Researcher: The target is an allene oxide cyclase barrel-like domain-containing protein from Actinomycetes.

Target sequence: MAEDKVMKFVAKPINREVFKNGSSETNIGDRSLFTHALFRDGEEVGFDGGACTVVRIEDDGRYYILCNVSMMLPEGTIAFQTFVEEVFPPPPFYAAITGGTGEYRGISGEMHIDPASPDTHYYTLYLD

Starting minibinder sequence: EKRWRIIFEKPLKTSEGEFFVQVLENKEAYRLIVVDEDGNMYEKDVSKEKAEKLMELIREYGKKGVYSEETDKILEFIKELLK

A model of the two together, with the target as the first chain:
Amino acid sequence: MAEDKVMKFVAKPINREVFKNGSSETNIGDRSLFTHALFRDGEEVGFDGGACTVVRIEDDGRYYILCNVSMMLPEGTIAFQTFVEEVFPPPPFYAAITGGTGEYRGISGEMHIDPASPDTHYYTLYLD
Amino acid sequence: EKRWRIIFEKPLKTSEGEFFVQVLENKEAYRLIVVDEDGNMYEKDVSKEKAEKLMELIREYGKKGVYSEETDKILEFIKELLK
Repeated sequence: MAEDKVMKFVAKPINREVFKNGSSETNIGDRSLFTHALFRDGEEVGFDGGACTVVRIEDDGRYYILCNVSMMLPEGTIAFQTFVEEVFPPPPFYAAITGGTGEYRGISGEMHIDPASPDTHYYTLYLD
Repeated sequence: EKRWRIIFEKPLKTSEGEFFVQVLENKEAYRLIVVDEDGNMYEKDVSKEKAEKLMELIREYGKKGVYSEETDKILEFIKELLK
């Protein structure tokens, strides 16, 4: 078995806004656009940007988002995708690593995202 | 049953330090959440008009990493909202 490979970042929100696709409080097609500053070992090394789209709303008002994010880092980019119920406060969740560029070409695995506080989120990438 | 949704987040650099500002909404209310540099969290339900004014001010004057007289005025508005 290969040794586990782990990368860790701290993500600090820079911006988030919601754009509604209708007149209801929550609508299919609503989009959240956001960016985070990325820190590795306490040093700012890059940023990410992403979008979440509301794709499903249950009769009781629960709703699900499909999210795509790309991290811009000195070594290249890393992309990830997740599909989750959106709740407040947000619990930890997993995303699939969908690919990378530069030194990250061929990257695969999953990542854990812990939105531990409003201004500080923890990324842990578990690489294949 | 109230379901809160985050509709706005942005840091605000002021002469008193950097604050993180979140605005949430549900069918009935808006909620302001603010985190200071020490990690203290403050929250208060606010009117739609005041939440929209706050978001507009931060979009206009709250550039990331930039302190200004305007960002200090925004902080004073935040302090009034949190009373």

Modeller: The complexes are modelled, so every structure and binding outcome here is a prediction rather than a measurement.

Researcher: What happens with Glu25Met in the binder's second strand and Arg59Asn in its first helix?

Modeller: The pair is a large predicted loss. Met25 still touches target Lys20 but cannot keep the salt bridge, and Asn59 gives up the bridge to target Glu17. Binder Ile7 also loses its backbone pairing with target Val18. The missing charges probably matter, though their effects cannot be separated.

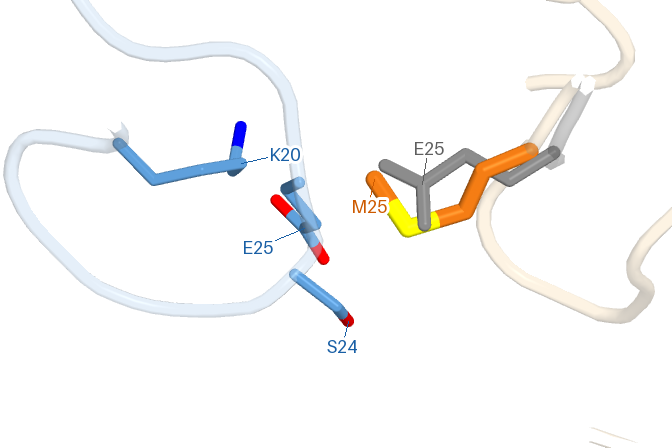
Glu25Met beside target Lys20, Ser24 and Glu25, with the old side chain in gray, the new one in orange and target residues in blue. In every panel, a dashed line is a polar contact in that particular model; the description keeps to bonds found in a majority of the models.

Researcher: Back on the starting baseline, what about Val35Phe in the third strand?

Modeller: It is predicted to be very damaging. Either residue rests against target Pro118, but with the ring present, binder Met41 leaves that proline, Phe20 leaves target Asp119 and Trp4 leaves target Phe88. The extra bulk may displace its neighbours.

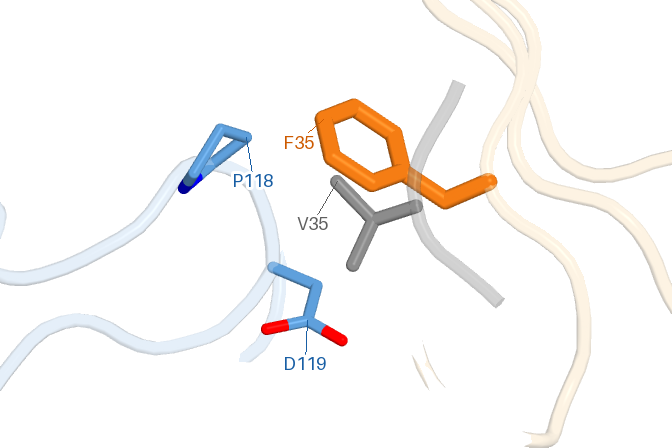
Val35Phe with target Pro118 and Asp119.

Researcher: And Leu24Phe, in the second strand?

Modeller: That underperforms in silico. Both side chains lie against target Phe88, and binder Lys10 even gains a salt bridge to target Glu17, so the contacts do not explain the drop.

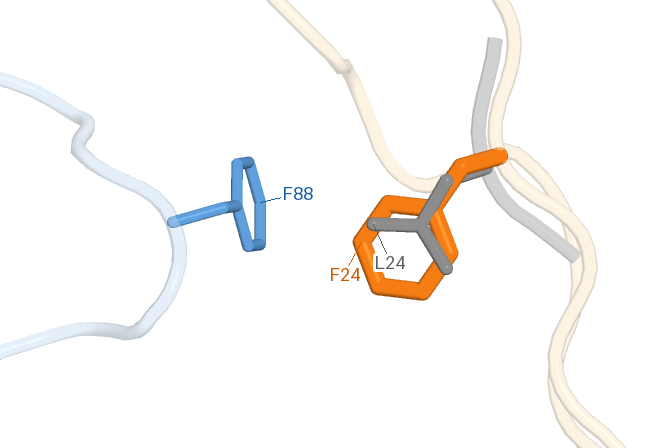
Leu24Phe with target Phe88.

Researcher: How does a variant fare with Pro11Trp in the first strand, Gln22Tyr in the second and Lys64Leu in a loop?

Modeller: It is predicted to bind far more weakly. Trp11 adds hydrogen bonds to the target backbone at Pro13 and Ile14. Tyr22, replacing a marginal contact, bonds to the backbone of target Pro118, while binder Phe20 and Val35 lose that proline. Leu64 keeps target Ile14 but drops the salt bridge to Glu44. Crowding and the lost charge may outweigh the new bonds.

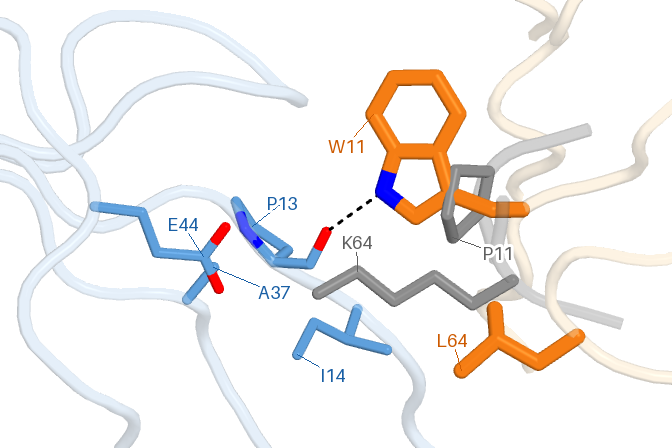
Pro11Trp and Lys64Leu with target Pro13, Ile14, Ala37 and Glu44.

Researcher: What does Arg3Asn do, in the loop at the binder's N-terminus?

Modeller: It is predicted to be neutral, and the baseline stays. Arg3 hydrogen-bonds to the backbone of target Asp60 and lies along Gly61 and Arg62, whereas Asn3 only grazes them. Those contacts appear dispensable.

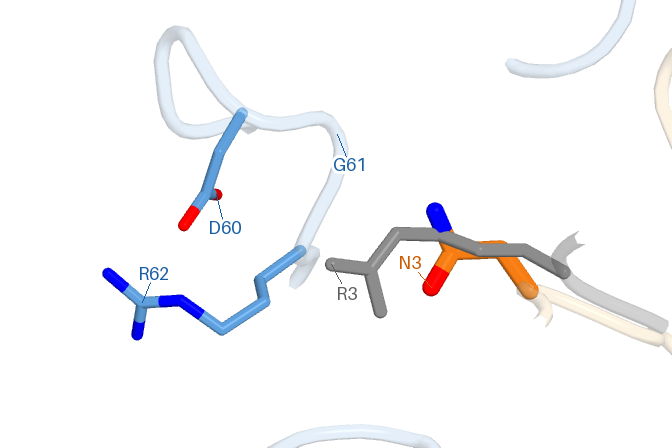
Arg3Asn with target Asp60, Gly61 and Arg62.

Researcher: Take Trp4Tyr in that loop together with Glu9Ser in the first strand.

Modeller: The combination is predicted to be deleterious. Tyr4 preserves the contact with target Phe88. Ser9 keeps the backbone pairing with target Arg16 but loses the side-chain packing and salt bridge, a plausible cause, although the smaller ring could contribute.

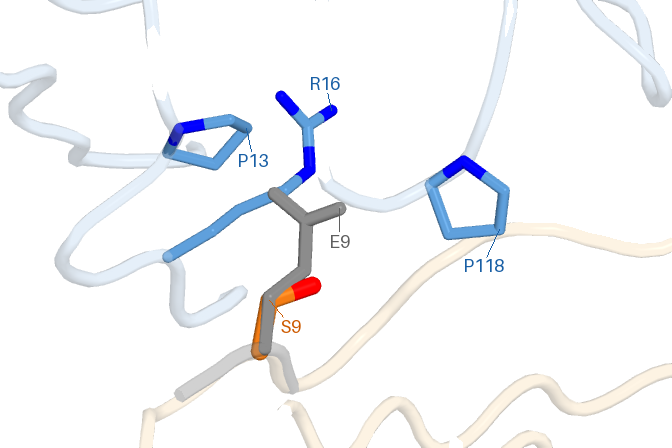
Glu9Ser with target Pro13, Arg16 and Pro118.

Researcher: What about Ile6Tyr and Glu9Gln in the first strand, plus Glu25Ala?

Modeller: This variant underperforms badly in silico, and its position on the target is too uncertain to read. In the baseline, Ile6 touches target Arg16 and Phe88, while the two glutamates pair with target Arg16 and Lys20. Removing both charges while enlarging position 6 may be too disruptive.

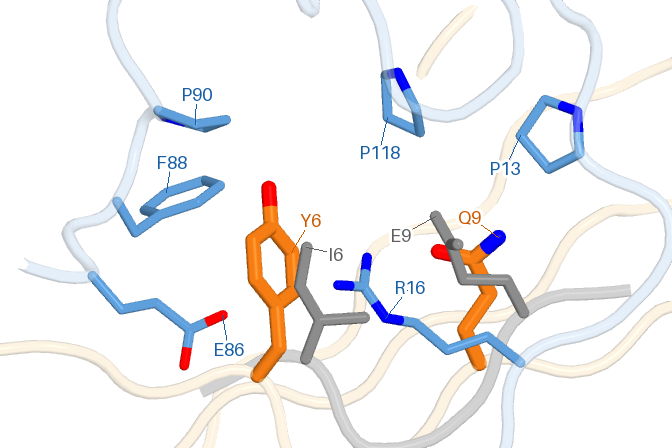
Glu9Gln and Ile6Tyr with target residues including Arg16 and Phe88.

Researcher: And Lys10Arg in the first strand with Met41Arg in the fourth?

Modeller: Together they are a predicted gain and become the baseline. Lys10 only brushes target Ile14 and Asn15. Arg10 lies against Asn15, hydrogen-bonds to the Arg16 backbone and forms a salt bridge with Glu17, as its long reach and several donors allow. Arg41 has less contact with target Pro118 than methionine does, so position 10 is the likelier source, though it is not isolated.

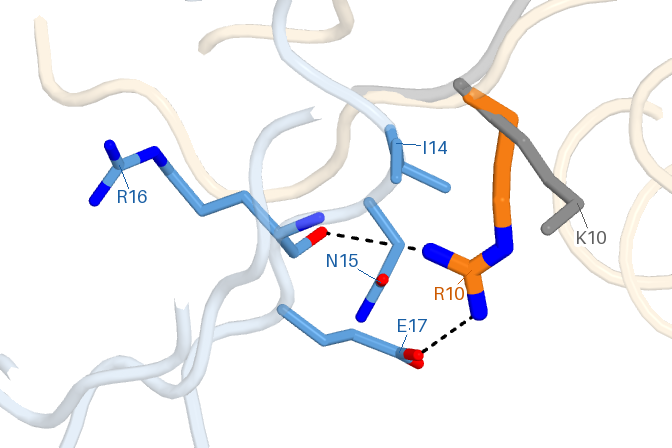
Lys10Arg with target Ile14, Asn15, Arg16 and Glu17.

Researcher: On that baseline, how does Phe8Asn in the first strand do?

Modeller: It is predicted to bind more weakly. Phe8 leans on target Glu17, which Asn8 hardly reaches, and binder Arg10 loses its bridge to that glutamate. New contacts with target Glu85 and Phe88 do not compensate. Asparagine may be too short here.

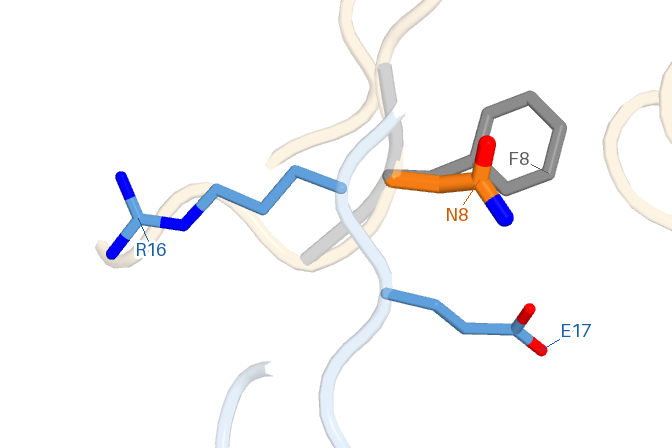
Phe8Asn with target Arg16 and Glu17.

Researcher: What about Pro11Ile, further along that strand?

Modeller: It is predicted to be advantageous and is carried forward. Isoleucine keeps proline's contact with target Ile14 and adds a backbone hydrogen bond to it. Proline has no amide hydrogen, while isoleucine has one and favors strands. Trp11 also makes that bond in a much poorer variant, so side-chain fit may count too. Nearby, binder Ile33 replaces Val35 against target Pro118.

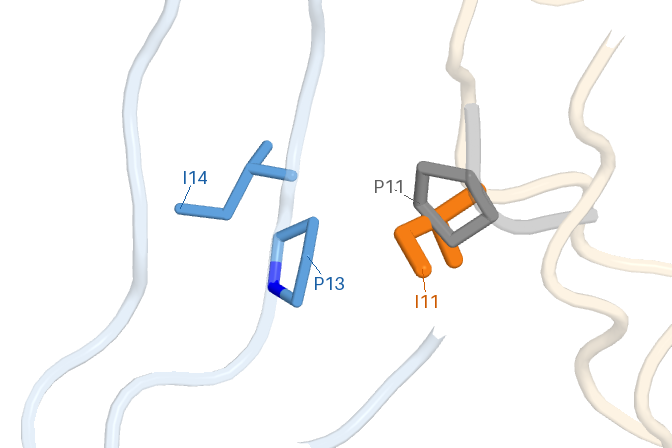
Pro11Ile with target Pro13 and Ile14.

Researcher: Suppose Arg10Lys, Arg41Ala and Arg59Lys come together.

Modeller: That variant underperforms the baseline in silico. Lys59 maintains the bridge to target Glu17, but Lys10 gives up arginine's contacts with target Asn15, Arg16 and Glu17. Ala41 also loses target Pro118, which Arg41 touches in this baseline. Either of those losses could be responsible.

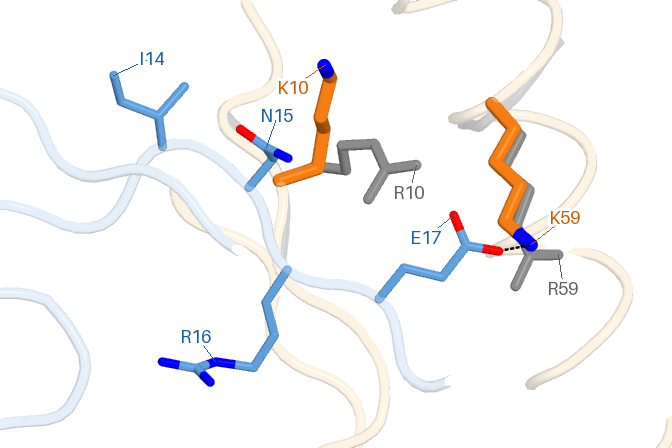
Arg10Lys and Arg59Lys with target Ile14, Asn15, Arg16 and Glu17.

Researcher: What is the effect of Phe20Tyr in the second strand?

Modeller: It is a predicted loss. Phe20 touches target Pro13, Pro118 and Asp119; Tyr20 keeps Asp119 but trades both prolines for Lys12. The hydroxyl may draw the ring away from a nonpolar seat.

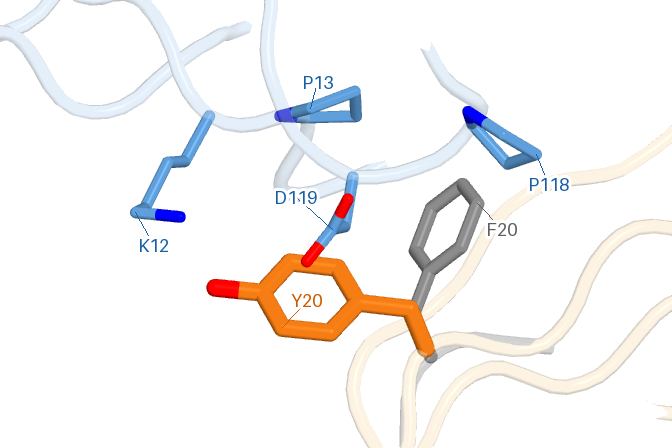
Phe20Tyr with target Lys12, Pro13, Pro118 and Asp119.

Researcher: And Arg5Asp in the first strand with Ile33Ala in the third?

Modeller: They are predicted to be strongly deleterious. Despite sitting near target Lys20, Arg5 forms a salt bridge with target Asp30 and bonds to the backbone of target Glu25. Asp5 does neither and could be repelled by Asp30. Ala33 loses target Pro118, as does binder Phe20, and binder Glu9 loses its bridge to target Arg16. The damage spans both regions and cannot be assigned to one substitution.

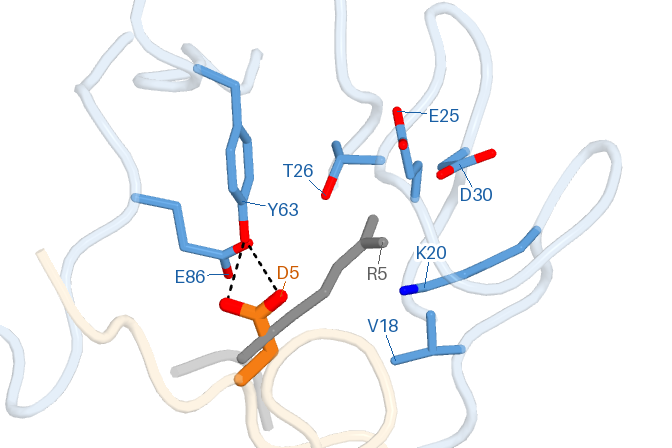
Arg5Asp with target residues including Lys20, Glu25 and Asp30.

Researcher: How about Phe8Gln, Ile58Met in the first helix, and Lys64Arg?

Modeller: This variant outperforms in silico, and all three enter the baseline. Gln8, longer than asparagine, keeps the contact with target Glu17 and adds a hydrogen bond. Lys64 has no stable contact in the preceding baseline, whereas Arg64 reaches target Ile14 and forms a salt bridge with Glu44. Neither residue at 58 steadily touches the target. Positions 8 and 64 could share the credit.

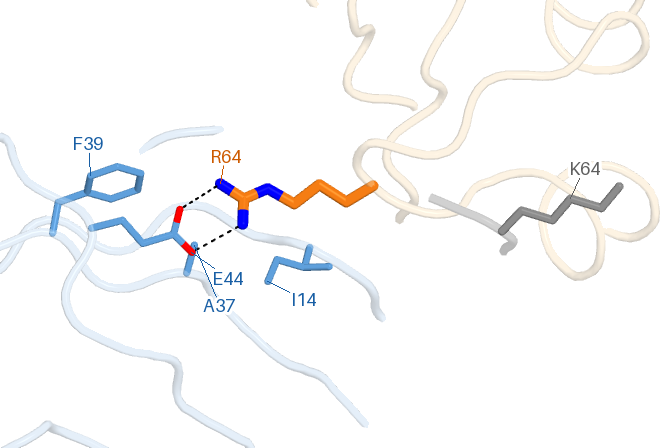
Lys64Arg with target Ile14, Ala37, Phe39 and Glu44, the old binder overlaid on the new pose.

Researcher: What does Arg64Glu do by itself?

Modeller: It is predicted to bind much more weakly. Glu64 still touches target Ile14, but the bridge to Glu44 is gone and like charges presumably repel. Binder Ile11 regains a backbone bond to Ile14, absent from this baseline, without offsetting that. This isolated substitution argues for a positive charge at 64.

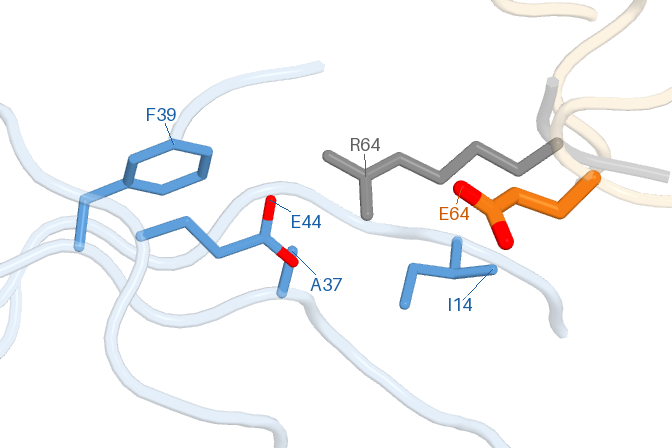
Arg64Glu with target Ile14, Ala37, Phe39 and Glu44.

Researcher: Consider Glu9Gly, Ile11Phe and Arg41Lys.

Modeller: The predicted loss is large. Gly9 retains only backbone pairing with target Arg16, and binder Arg10 loses its bonds to target Arg16 and Glu17. Phe11 still meets target Ile14, while Lys41 keeps little of arginine's contact with target Pro118. Flexible glycine may loosen the strand, though the other substitutions could contribute.

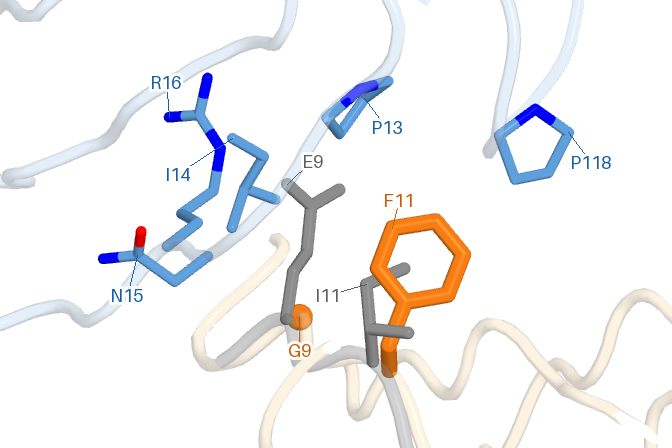
Glu9Gly and Ile11Phe with target residues including Ile14 and Arg16.

Researcher: And Arg41Ile with Arg64Thr?

Modeller: That pairing is predicted to be damaging. Ile41 preserves the contact with target Pro118, but short, uncharged Thr64 loses target Ile14 and Glu44. Binder Gln8 also stops resting against target Glu17. Position 64 looks the likelier cause.

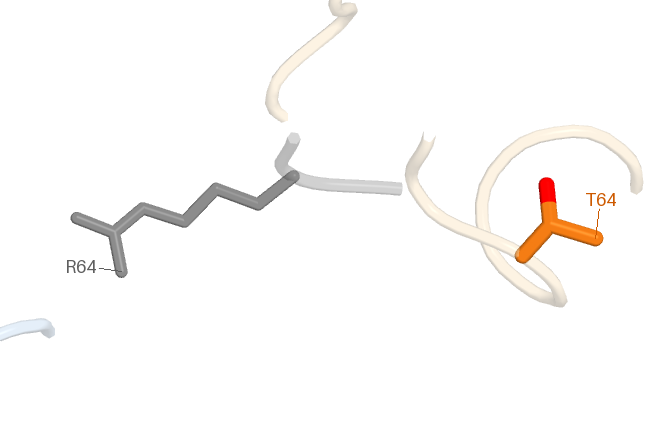
Arg64Thr, with the old binder overlaid on the new pose and no target residue near enough to draw.

Researcher: What follows from Glu9Lys, Arg10Tyr and Phe20Pro?

Modeller: They are predicted to be highly deleterious, and no reliable placement emerges. As possible reasons, Lys9 puts a positive charge where glutamate pairs with target Arg16, Tyr10 cannot form arginine's salt bridge with target Glu17, and Pro20 removes the ring from the target's prolines while disturbing a strand.

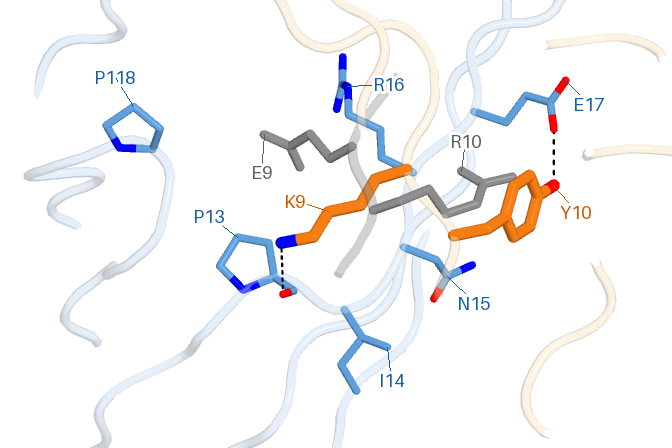
Glu9Lys and Arg10Tyr with target residues including Asn15, Arg16 and Glu17.

Researcher: How do Val35Leu, Tyr61Asn in the first helix, and Arg64Thr fare?

Modeller: They fall far below the baseline, a large predicted loss. Leu35 adds target Pro118 to valine's contact with Asp119. Thr64 here touches target Ile14 and bonds to its backbone, but again lacks the Glu44 bridge. Position 61 has no steady target contact either way, so any effect there is probably indirect. The lost bridge may be only part of the explanation.

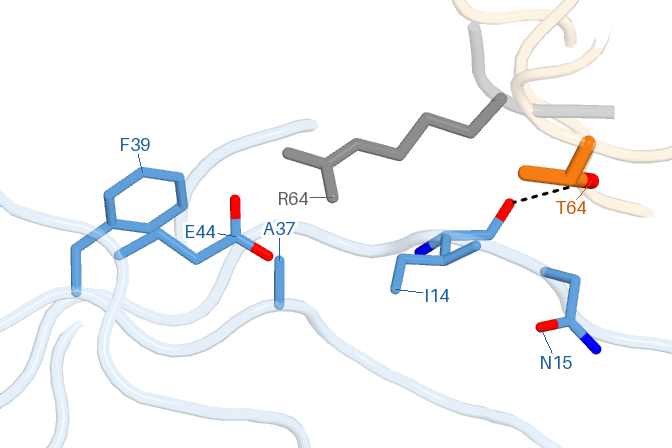
Arg64Thr with target Ile14, Asn15, Ala37, Phe39 and Glu44.

Researcher: Which design is best overall?

Modeller: The one carrying Phe8Gln, Lys10Arg, Pro11Ile, Met41Arg, Ile58Met and Lys64Arg. It is predicted to bind far more tightly than the start, with a confidently modelled interface.

Final sequence: EKRWRIIQERILKTSEGEFFVQVLENKEAYRLIVVDEDGNRYEKDVSKEKAEKLMELMREYGKRGVYSEETDKILEFIKELLK

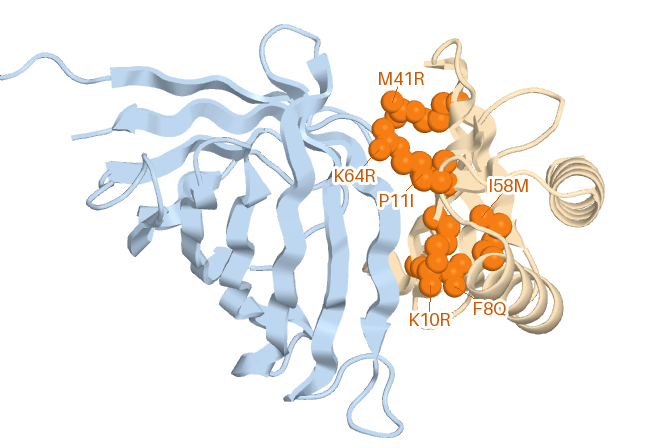
The final complex, with the target in pale blue, the binder in pale orange and side chains that differ from the start as orange spheres.

Researcher: What does this target want from a binder?

Modeller: The predictions favor a binder strand running along target Ile14 to Val18, with backbone pairing at binder positions 7 and 9 and isoleucine at 11. Around it they favor complementary charges: binder Glu9 for target Arg16, Arg10 and a basic residue at 59 for Glu17, Arg5 for Asp30, Glu25 for Lys20, and Arg64 for Glu44. Binder Gln8 adds a hydrogen bond to target Glu17. Position 64 has the most direct support, since the other charges change only in combinations.

They also favor closely fitted nonpolar contacts, with binder Trp4, Ile6 and Leu24 against target Phe88, and Phe20, Ile33 and Val35 around target Pro118 and Asp119. Binder position 3 tolerates asparagine. The changes to avoid are removing or reversing the paired charges, placing phenylalanine at 24 or 35, adding a hydroxyl to Phe20, and shortening position 8 to asparagine.